# Reading a nanobody interface with ribonuclease VapC, one mutation at a time

The target, ribonuclease VapC from Micrococcales (possibly one domain of it): MDYPVILLDTNVLIAPPAVWPAGAVLGSSIISLAELQHGIRSSASEEIRRNRVHRLAVWRELMDWILFDEHAAESYGELAARVKRLRPQHARSKDIMIAAQAHSLGIPLMTRNARDFEWVEDVVEILEAGD

The starting nanobody: QVQLQESGGGLVQAGGSLRLSCAASGRISINMAIGWFRQAPGKEREFVATITLADGNTYYTDSVKGRFTISRDNAKNTVYLQMNSLKPDDTAVYYCAAGPGFKRGLSTAERYRYWGQGTQVTVSS

Computed backbone of the complex, before any changes:
């Protein structure tokens, strides 16, 4: 029985599923941490900001934040070139960076919208988060 | 993608010391952990110690705490296991292993993707 190691997309951290794959070890991207920090500072109200701060504090206790190293950068070059060739108007750099981290580590990426990653599904295992 | 080669095993008297080395090559991510497992005849593979490359934190099984020290050469992709105060119960084949450095599950062999061939450590009474 494999005990999967899974990298979470930012939208999974924002809206986590009720049920996780059994025995899964969950990791998060340093890119997702940056996105969450931006969301806190861009909050429409102080109530929203406080809620986001609290939620991030919970995630920081539970998560390892995967660094963007030289191998992730190499994967990024490969994947970004692929995106330009296939879907130039759909490219989002942060999504490509997160996928590159998963690619460089050989682990699946969990997301709430697998369509955002269809351009790499042949080289990165994409898992769709449930409700 | 990652190759691991152990060295430093051998025969030693109880109370003695050995230093194991694990030379890692290939695509070594800073997000990995490199560690040691051991397997005695007739027993399951057992976690010994691991080090997470990003922060240098070390983790040990209880039976080796205070006797074994895992360390890393910052200039090389080499991880060492210094084994002191060796006991006959430490007799095993020692394996170097590498996998994702997520702090949960570092003692679980199934989370390590790459393995060396093993080096025999024999502690005589």
């Amino acid at each position: 029985m494999d005990y999967p190691v899974i990298l979470l997309d930012t939208n999974v951290l924002i809206a986590p599923p009720a049920v996780w794959p059994a025995g899964a070890v969950l990791g998060s991207s340093i890119i997702s941490l940056a996105e969450l920090q931006h969301g806190i500072r861009s909050s429409a109200s102080e109530e929203i900001r406080r809620n986001r701060v609290h939620r991030l504090a919970v995630w920081r206790e539970l998560m390892d934040w995967i660094l963007f190293d030289e191998h992730a950068a190499e994967s990024y070059g490969e994947l970004a070139a692929r995106v330009k060739r296939l879907r130039p108007q759909h490219a989002r750099s942060k999504d490509i960076m997160i996928a590159a981290q998963a690619h460089s580590l050989g682990i699946p990426l969990m997301t709430r919208n697998a369509r955002d990653f269809e351009w790499v599904e042949d080289v990165v295992e994409i898992l769709e988060a449930g409700d | 993608q990652v190759q691991l080669q152990e060295s430093g095993g051998g025969l030693v008297q109880a109370g003695g010391s050995l230093r194991l080395s694990c030379a890692a090559s290939g695509r070594i991510s800073i997000n990995m952990a490199i560690g040691w497992f051991r397997q005695a005849p007739g027993k399951e593979r057992e976690f010994v110690a691991t080090i997470t490359l990003a922060d240098g934190n070390t983790y040990y099984t209880d039976s080796v705490k205070g006797r074994f020290t895992i360390s890393r050469d910052n200039a090389k992709n080499t991880v060492y296991l210094q084994m002191n105060s060796l006991k006959p119960d430490d007799t095993a084949v020692y394996y170097c292993a590498a996998g994702p450095g997520f702090k949960r599950g570092l003692s679980t062999a199934e989370r390590y993707r790459y393995w060396g061939q093993g080096t025999q450590v024999t502690v005589s009474s």

Both chains are numbered sequentially, with no antibody numbering scheme. Every structure and outcome here is computed, not measured in a laboratory.

The nanobody's CDR1 loop lies along target residues Ile66, Leu67, Asp69, His71 and Glu74, a mix of hydrophobic and polar groups. Its CDR3 loop covers a largely hydrophobic patch around the target's Val5, Val25 and Ile107, bordered by Tyr3 and Asp64.

Each variant mutates one nanobody residue in the template, meaning the best design so far, and is compared with that template.

## 1. Pro100→Val

Pro100, in CDR3, rests against the target's Val5. The valine variant ranks higher and becomes the template. Val100 keeps the same partner, so the contacts alone do not explain the gain. A small branched side chain may fit this hydrophobic spot better, or the loop may benefit from losing proline's backbone constraint.

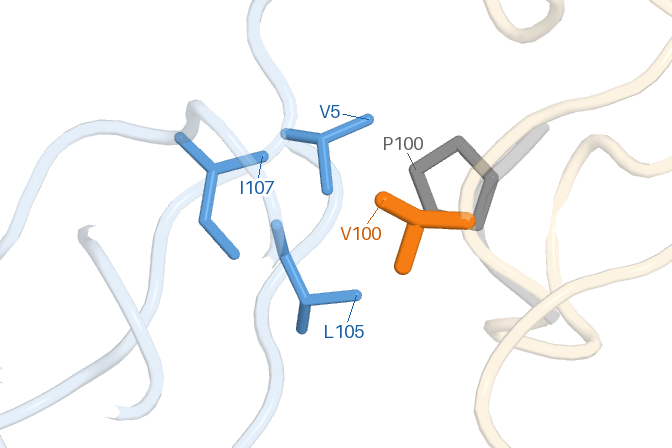
Pro100→Val near target Val5, Leu105 and Ile107, with the old side chain gray, the new one orange and target residues blue. Throughout, dashed lines are the polar contacts of just the one model drawn; a bond that most other predictions lack is treated as absent in the text.

## 2. Arg27→Tyr

In CDR1, Arg27 lies against the target's His71 and forms a salt bridge with its Glu74. Tyrosine comes out behind in the prediction, and arginine stays. The ring preserves the His71 contact but has no positive charge to offer Glu74, which probably accounts for the loss.

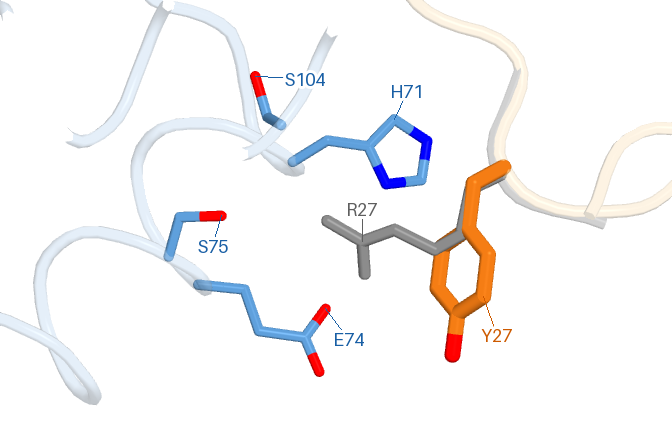
Arg27→Tyr beside target His71 and Glu74.

## 3. Ile28→Val

Ile28 of CDR1 hydrogen-bonds to the target's His71 through its backbone. The shorter valine is superior by the score and is carried forward. The bond persists, as expected for one that needs no side chain. No new contact explains the improvement, which might reflect how the loop itself settles.

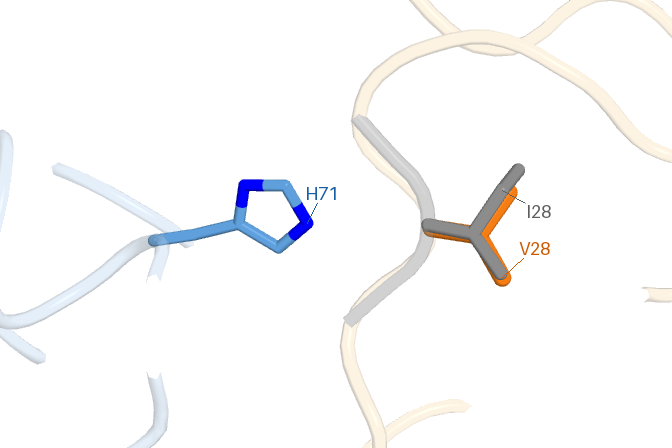
Ile28→Val next to target His71.

## 4. Asn31→Gly

Asn31, in CDR1, nestles among the target's Ile66, Leu67 and Leu105 and hydrogen-bonds to the Leu67 backbone. Glycine ranks far lower and is discarded. The prediction no longer places the nanobody with confidence, so no new contacts can be read. Removing the side chain plausibly costs an anchor and loosens the loop.

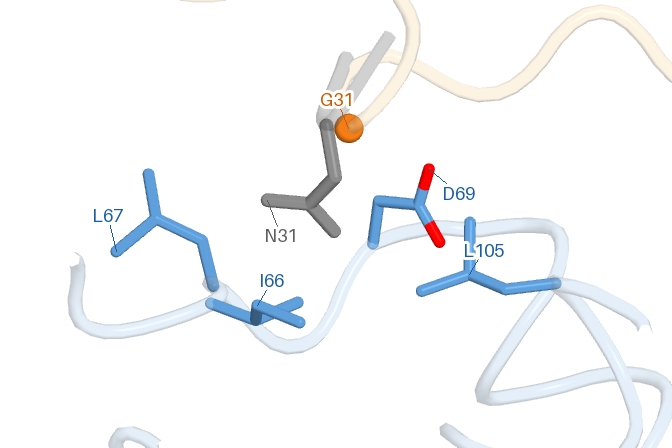
Asn31→Gly among target Ile66, Leu67, Asp69 and Leu105.

## 5. Gly101→Asp

Gly101, in CDR3, only grazes the target's Asp64. Aspartate is predicted to be very harmful, so the template is unchanged. Asp101 is just as marginal a contact, and the nanobody's Lys103 even gains a salt bridge with Asp64. The contacts do not account for the drop; the loop may need a backbone shape that glycine adopts most easily.

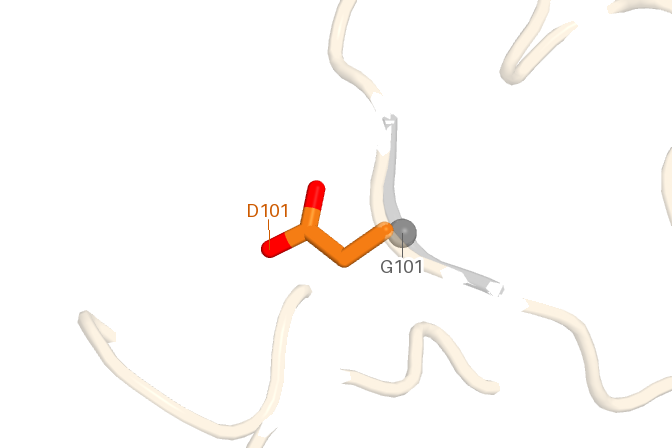
Gly101→Asp, with no target residue near enough to be drawn.

## 6. Asn31→Asp

This mutation turns the amide of Asn31, which sits against target Ile66, Leu67 and Leu105, into a carboxylate of similar shape. The variant comes out far behind and is dropped. All three contacts and the hydrogen bond to the Leu67 backbone remain in the model, but a negative charge now lies close to the target's Asp69. Repulsion, along with the cost of placing charge among hydrophobic groups, is the likely reason.

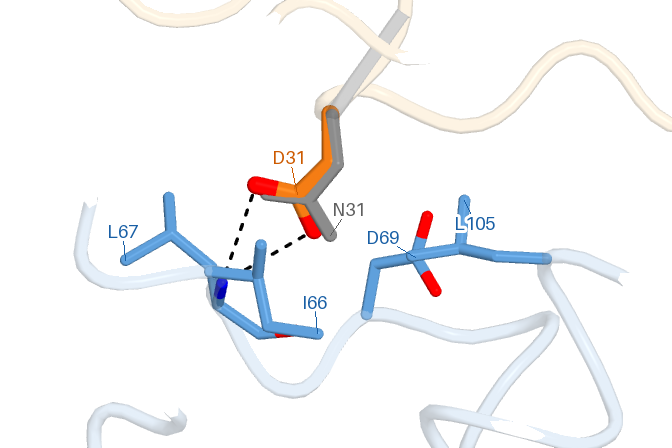
Asn31→Asp with target Ile66, Leu67, Asp69 and Leu105.

## 7. Arg104→Tyr

Arg104 of CDR3 makes only slight contact with the target's Val25. With tyrosine, the design is inferior by the score, and arginine is retained. Tyr104 hydrogen-bonds to the backbone of target Glu61 and leans on Leu62, so added contacts do not guarantee a better result. Perhaps a positive charge suits a region containing the acidic Glu61 and Asp64.

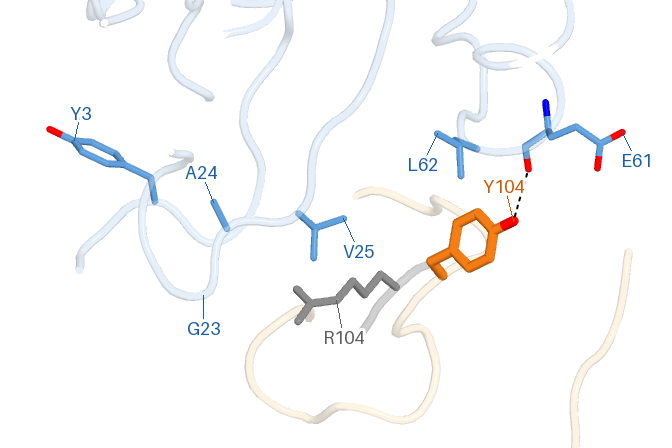
Arg104→Tyr, shown with target Val25, Glu61 and Leu62.

## 8. Val100→Trp

In the current template, Val100 touches the target's Val5 and Leu105. Tryptophan ranks lower, so valine stays. The large ring keeps both partners and reaches target Ile107, but three other nanobody residues each lose a target contact: Asn31 with Leu105, Phe102 with Leu26 and Arg111 with Val5. The spot seems to welcome a compact hydrophobic group, while a bulky one displaces its neighbors.

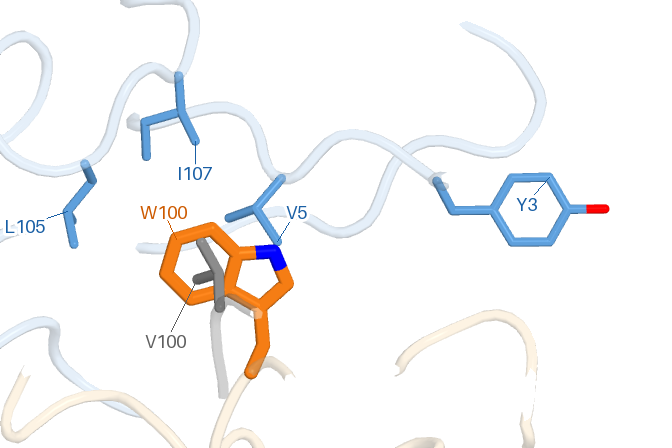
Val100→Trp near target Tyr3, Val5, Leu105 and Ile107.

## 9. Arg111→Val

Arg111, in CDR3, lies across the target's Val5 and Val25. Valine comes out ahead in the prediction and joins the template. It keeps both contacts and adds a backbone hydrogen bond to target Tyr3. The nanobody's Arg113 now also meets Tyr3, although its Asn31 loses touch with Leu105. A small uncharged side chain probably suits the two target valines better and lets the backbone approach.

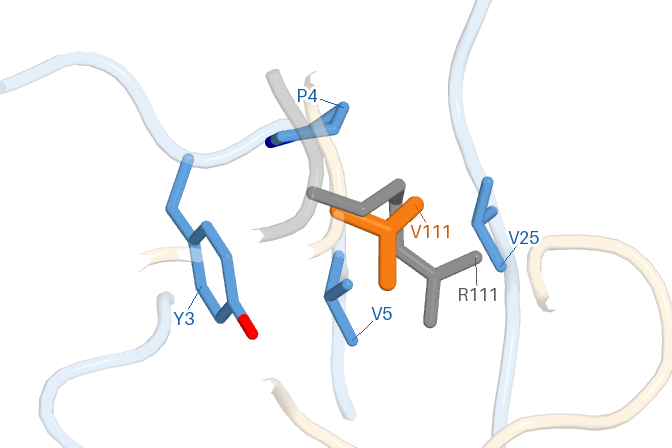
Arg111→Val with target Tyr3, Pro4, Val5 and Val25.

## 10. Tyr112→Leu

Tyr112 of CDR3 has no persistent contact with the target. Leucine is far inferior by the score and is not kept. It makes no lasting contact either, but both neighbors, Val111 and Arg113, lose their interactions with target Tyr3. The tyrosine may brace CDR3 from within the nanobody.

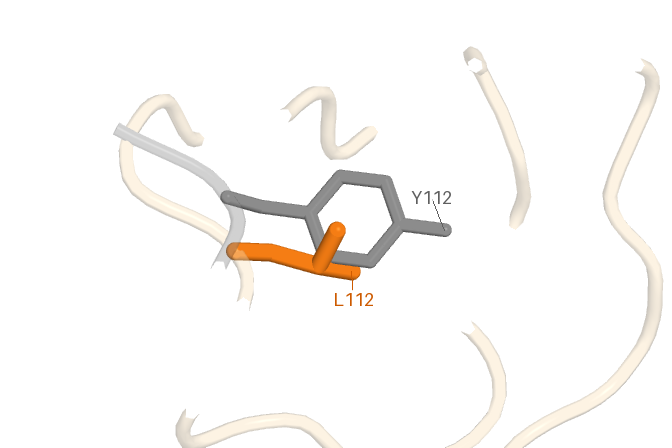
Tyr112→Leu, with no target residue within drawing range.

## 11. Ser29→Gly

Ser29, in CDR1, hydrogen-bonds to the target's Asp69. Glycine is predicted to be harmless but no real help, so the template keeps serine. Gly29 merely brushes target Asp69 and His71. The lost bond apparently contributes little, perhaps because water can replace it and the nanobody's Ile30 also bonds to Asp69.

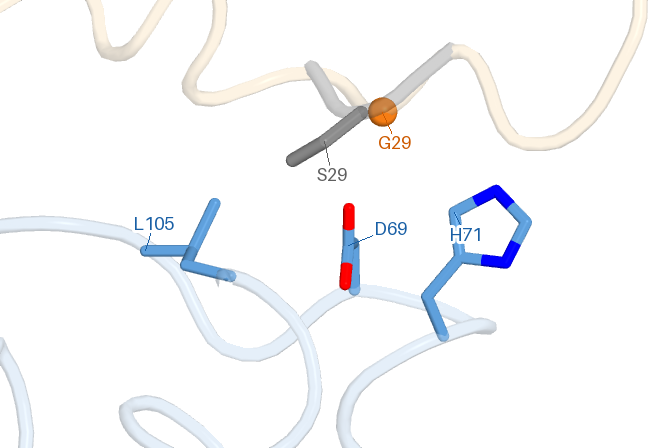
Ser29→Gly beside target Asp69, His71 and Leu105.

## 12. Phe102→Tyr

Phe102 of CDR3 is surrounded by the target's Val5, Val25, Leu26, Gly27, Asp64 and Ile66. Adding a hydroxyl to its ring makes the design rank lower, and phenylalanine remains. Tyr102 retains only the contacts with Val5, Gly27 and Ile66. This mostly hydrophobic pocket probably has little room for the polar group, forcing the ring to sit differently.

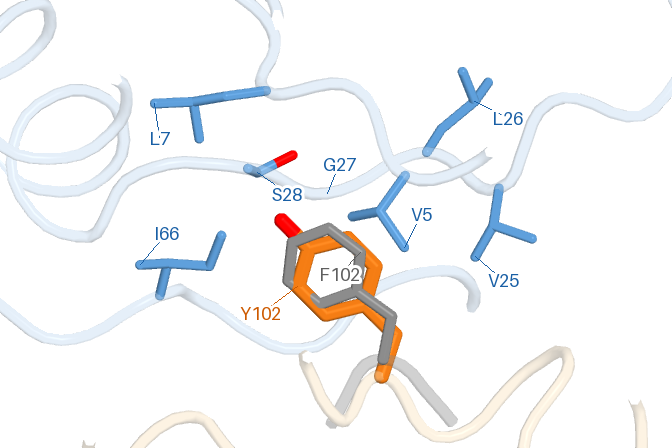
Phe102→Tyr amid target Val5, Val25, Leu26, Gly27 and Ile66.

## 13. Arg113→Ile

Arg113, in CDR3, rests on the target's Tyr3 and hydrogen-bonds to the backbone of its Leu105 and Gly106. Isoleucine is predicted to be harmful and is set aside. It only skims Leu105, and the nanobody's Val111 loses its bond to Tyr3. The position appears to need arginine's reach and hydrogen-bond donors, both of which isoleucine lacks.

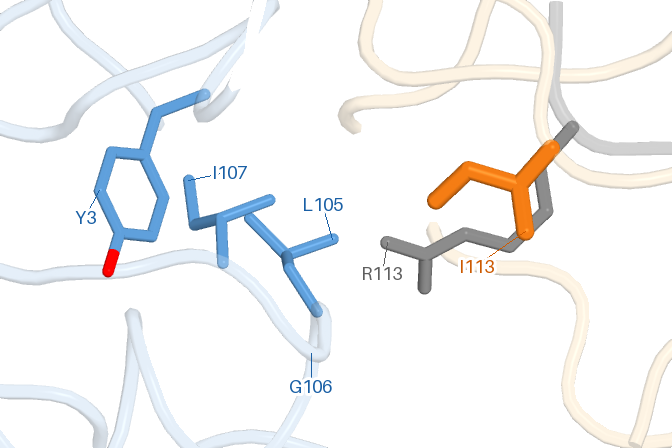
Arg113→Ile near target Tyr3, Leu105 and Gly106.

## 14. Ala54→Gly

Ala54, in CDR2, is in faint contact with the target's Leu67. The glycine variant ranks about level with the template, which stays as it is. Gly54 has no consistent target partner, suggesting that the methyl group was adding little at this edge of the interface.

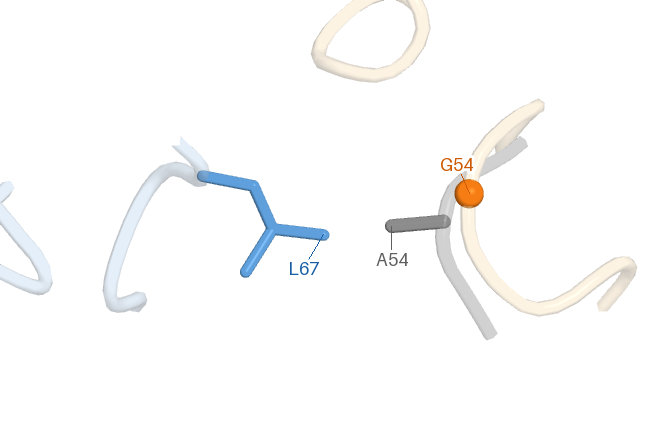
Ala54→Gly next to target Leu67.

## 15. Asn31→Arg

Asn31 now contacts target Ile66 and Leu67 and still bonds to the Leu67 backbone. Arginine comes out far behind and is rejected. As with glycine, the model finds no reliable binding arrangement. A positive charge might seem attractive near the target's Asp69, but this side chain is probably too long. Together, the three substitutions suggest a snug site suited to a small, neutral, polar group.

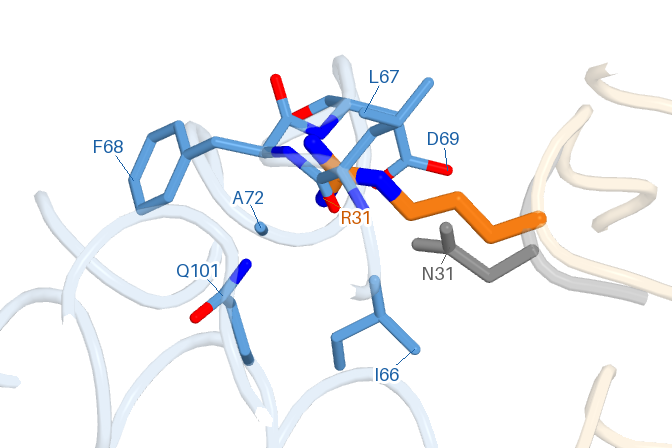
Asn31→Arg, with the variant overlaid on the template's pose, near target Ile66, Leu67 and Asp69.

## 16. Gly99→Ser

Gly99 of CDR3 makes no sustained contact with the target. Serine is predicted to be strongly harmful, and glycine stays. Ser99 finds no regular target partner, while the nanobody's Val111 loses its backbone bond to target Tyr3. The effect looks indirect: even a small side chain here may distort the loop.

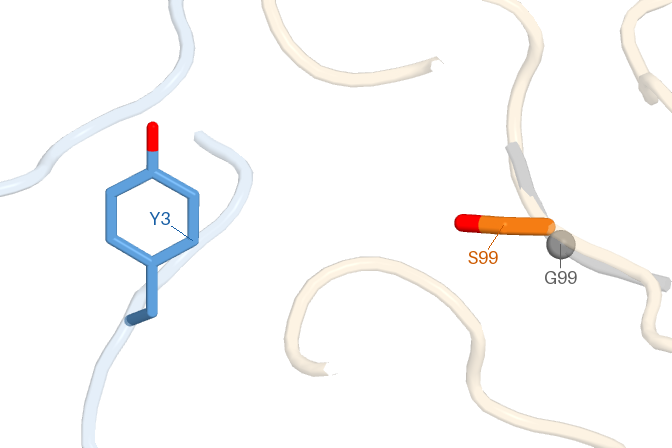
Gly99→Ser, shown with target Tyr3.

## 17. Arg27→Ile

Isoleucine replaces the arginine that touches target His71 and pairs with Glu74. This variant ranks far lower and is not adopted. Ile27 holds no stable target contact, and the nanobody moves to a different position. Tyrosine lost the salt bridge but kept His71, so losing both may explain the larger penalty here.

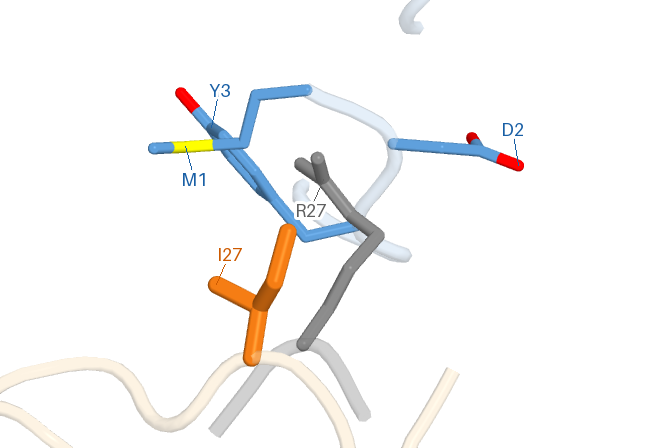
Arg27→Ile, with the template overlaid on the variant's pose, near target Met1, Asp2 and Tyr3.

## 18. Arg27→Val

Here the same arginine, partner of target His71 and Glu74, gives way to valine. The result is far inferior by the score, leaving the template unchanged. The nanobody again docks differently, with Val27 against the target's Trp20, Trp59 and Leu62. Its Ile30 loses target Leu67, and its Val111 and Arg113 both lose Tyr3. Arg27 seems to help set the orientation of the whole binder.

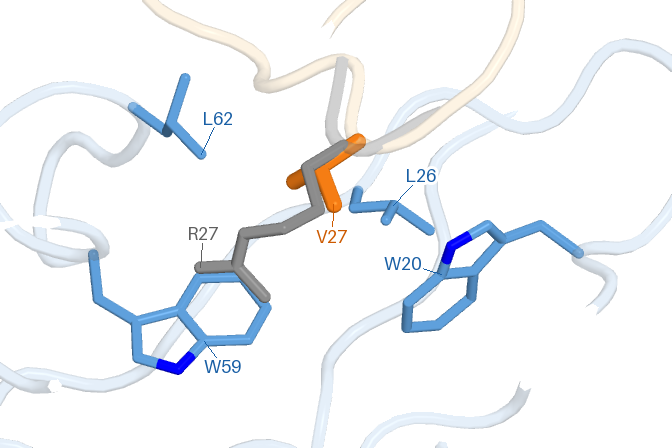
Arg27→Val, with the template superimposed on the variant's pose, beside target Trp20, Trp59 and Leu62.

## The resulting design

The best design is variant 9, which carries Ile28→Val/Pro100→Val/Arg111→Val. It ranks far higher than the starting nanobody, and its interface is predicted with confidence.

Its sequence: QVQLQESGGGLVQAGGSLRLSCAASGRVSINMAIGWFRQAPGKEREFVATITLADGNTYYTDSVKGRFTISRDNAKNTVYLQMNSLKPDDTAVYYCAAGVGFKRGLSTAEVYRYWGQGTQVTVSS

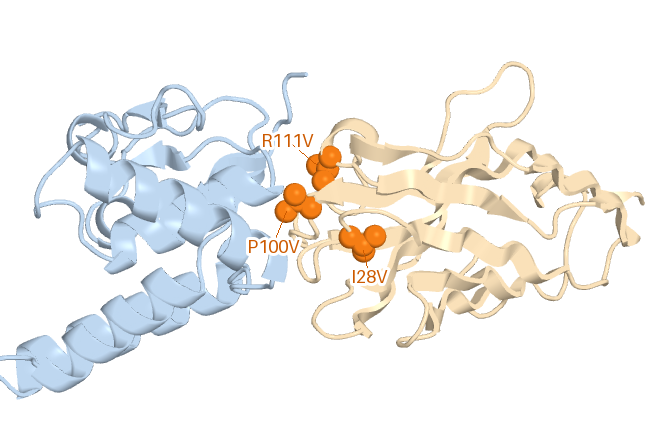
The whole final complex, with the target pale blue, the nanobody pale orange and the side chains that differ from the start as orange spheres.

## What VapC wants from a binder

In CDR1, the predictions favor a long, positive side chain at 27 to meet the target's His71 and Glu74, and a small, neutral amide at 31 against its Ile66 and Leu67. Valine is preferred to isoleucine at 28, where the backbone makes the contact. Ile30 also engages target Leu67 and Asp69, but was not varied.

In CDR3, they favor compact hydrophobic residues at 100 and 111 around the target's Val5, and phenylalanine at 102 in the pocket lined by its Val5, Val25 and Ile66. Arginine is preferred at 113, where it reaches the backbone of target Leu105 and Gly106, and at 104, which bonds to the Leu62 backbone in the final model. Gly99, Gly101 and Tyr112 are worth preserving despite little direct contact, probably because they shape the loop. Ser29 and Ala54 both tolerate glycine.

The predictions argue against removing the charge at 27, adding bulk at 100 or putting a hydroxyl on the ring at 102. At 31, they disfavor losing the side chain, swapping in a long charged one or placing a negative charge beside the target's Asp69.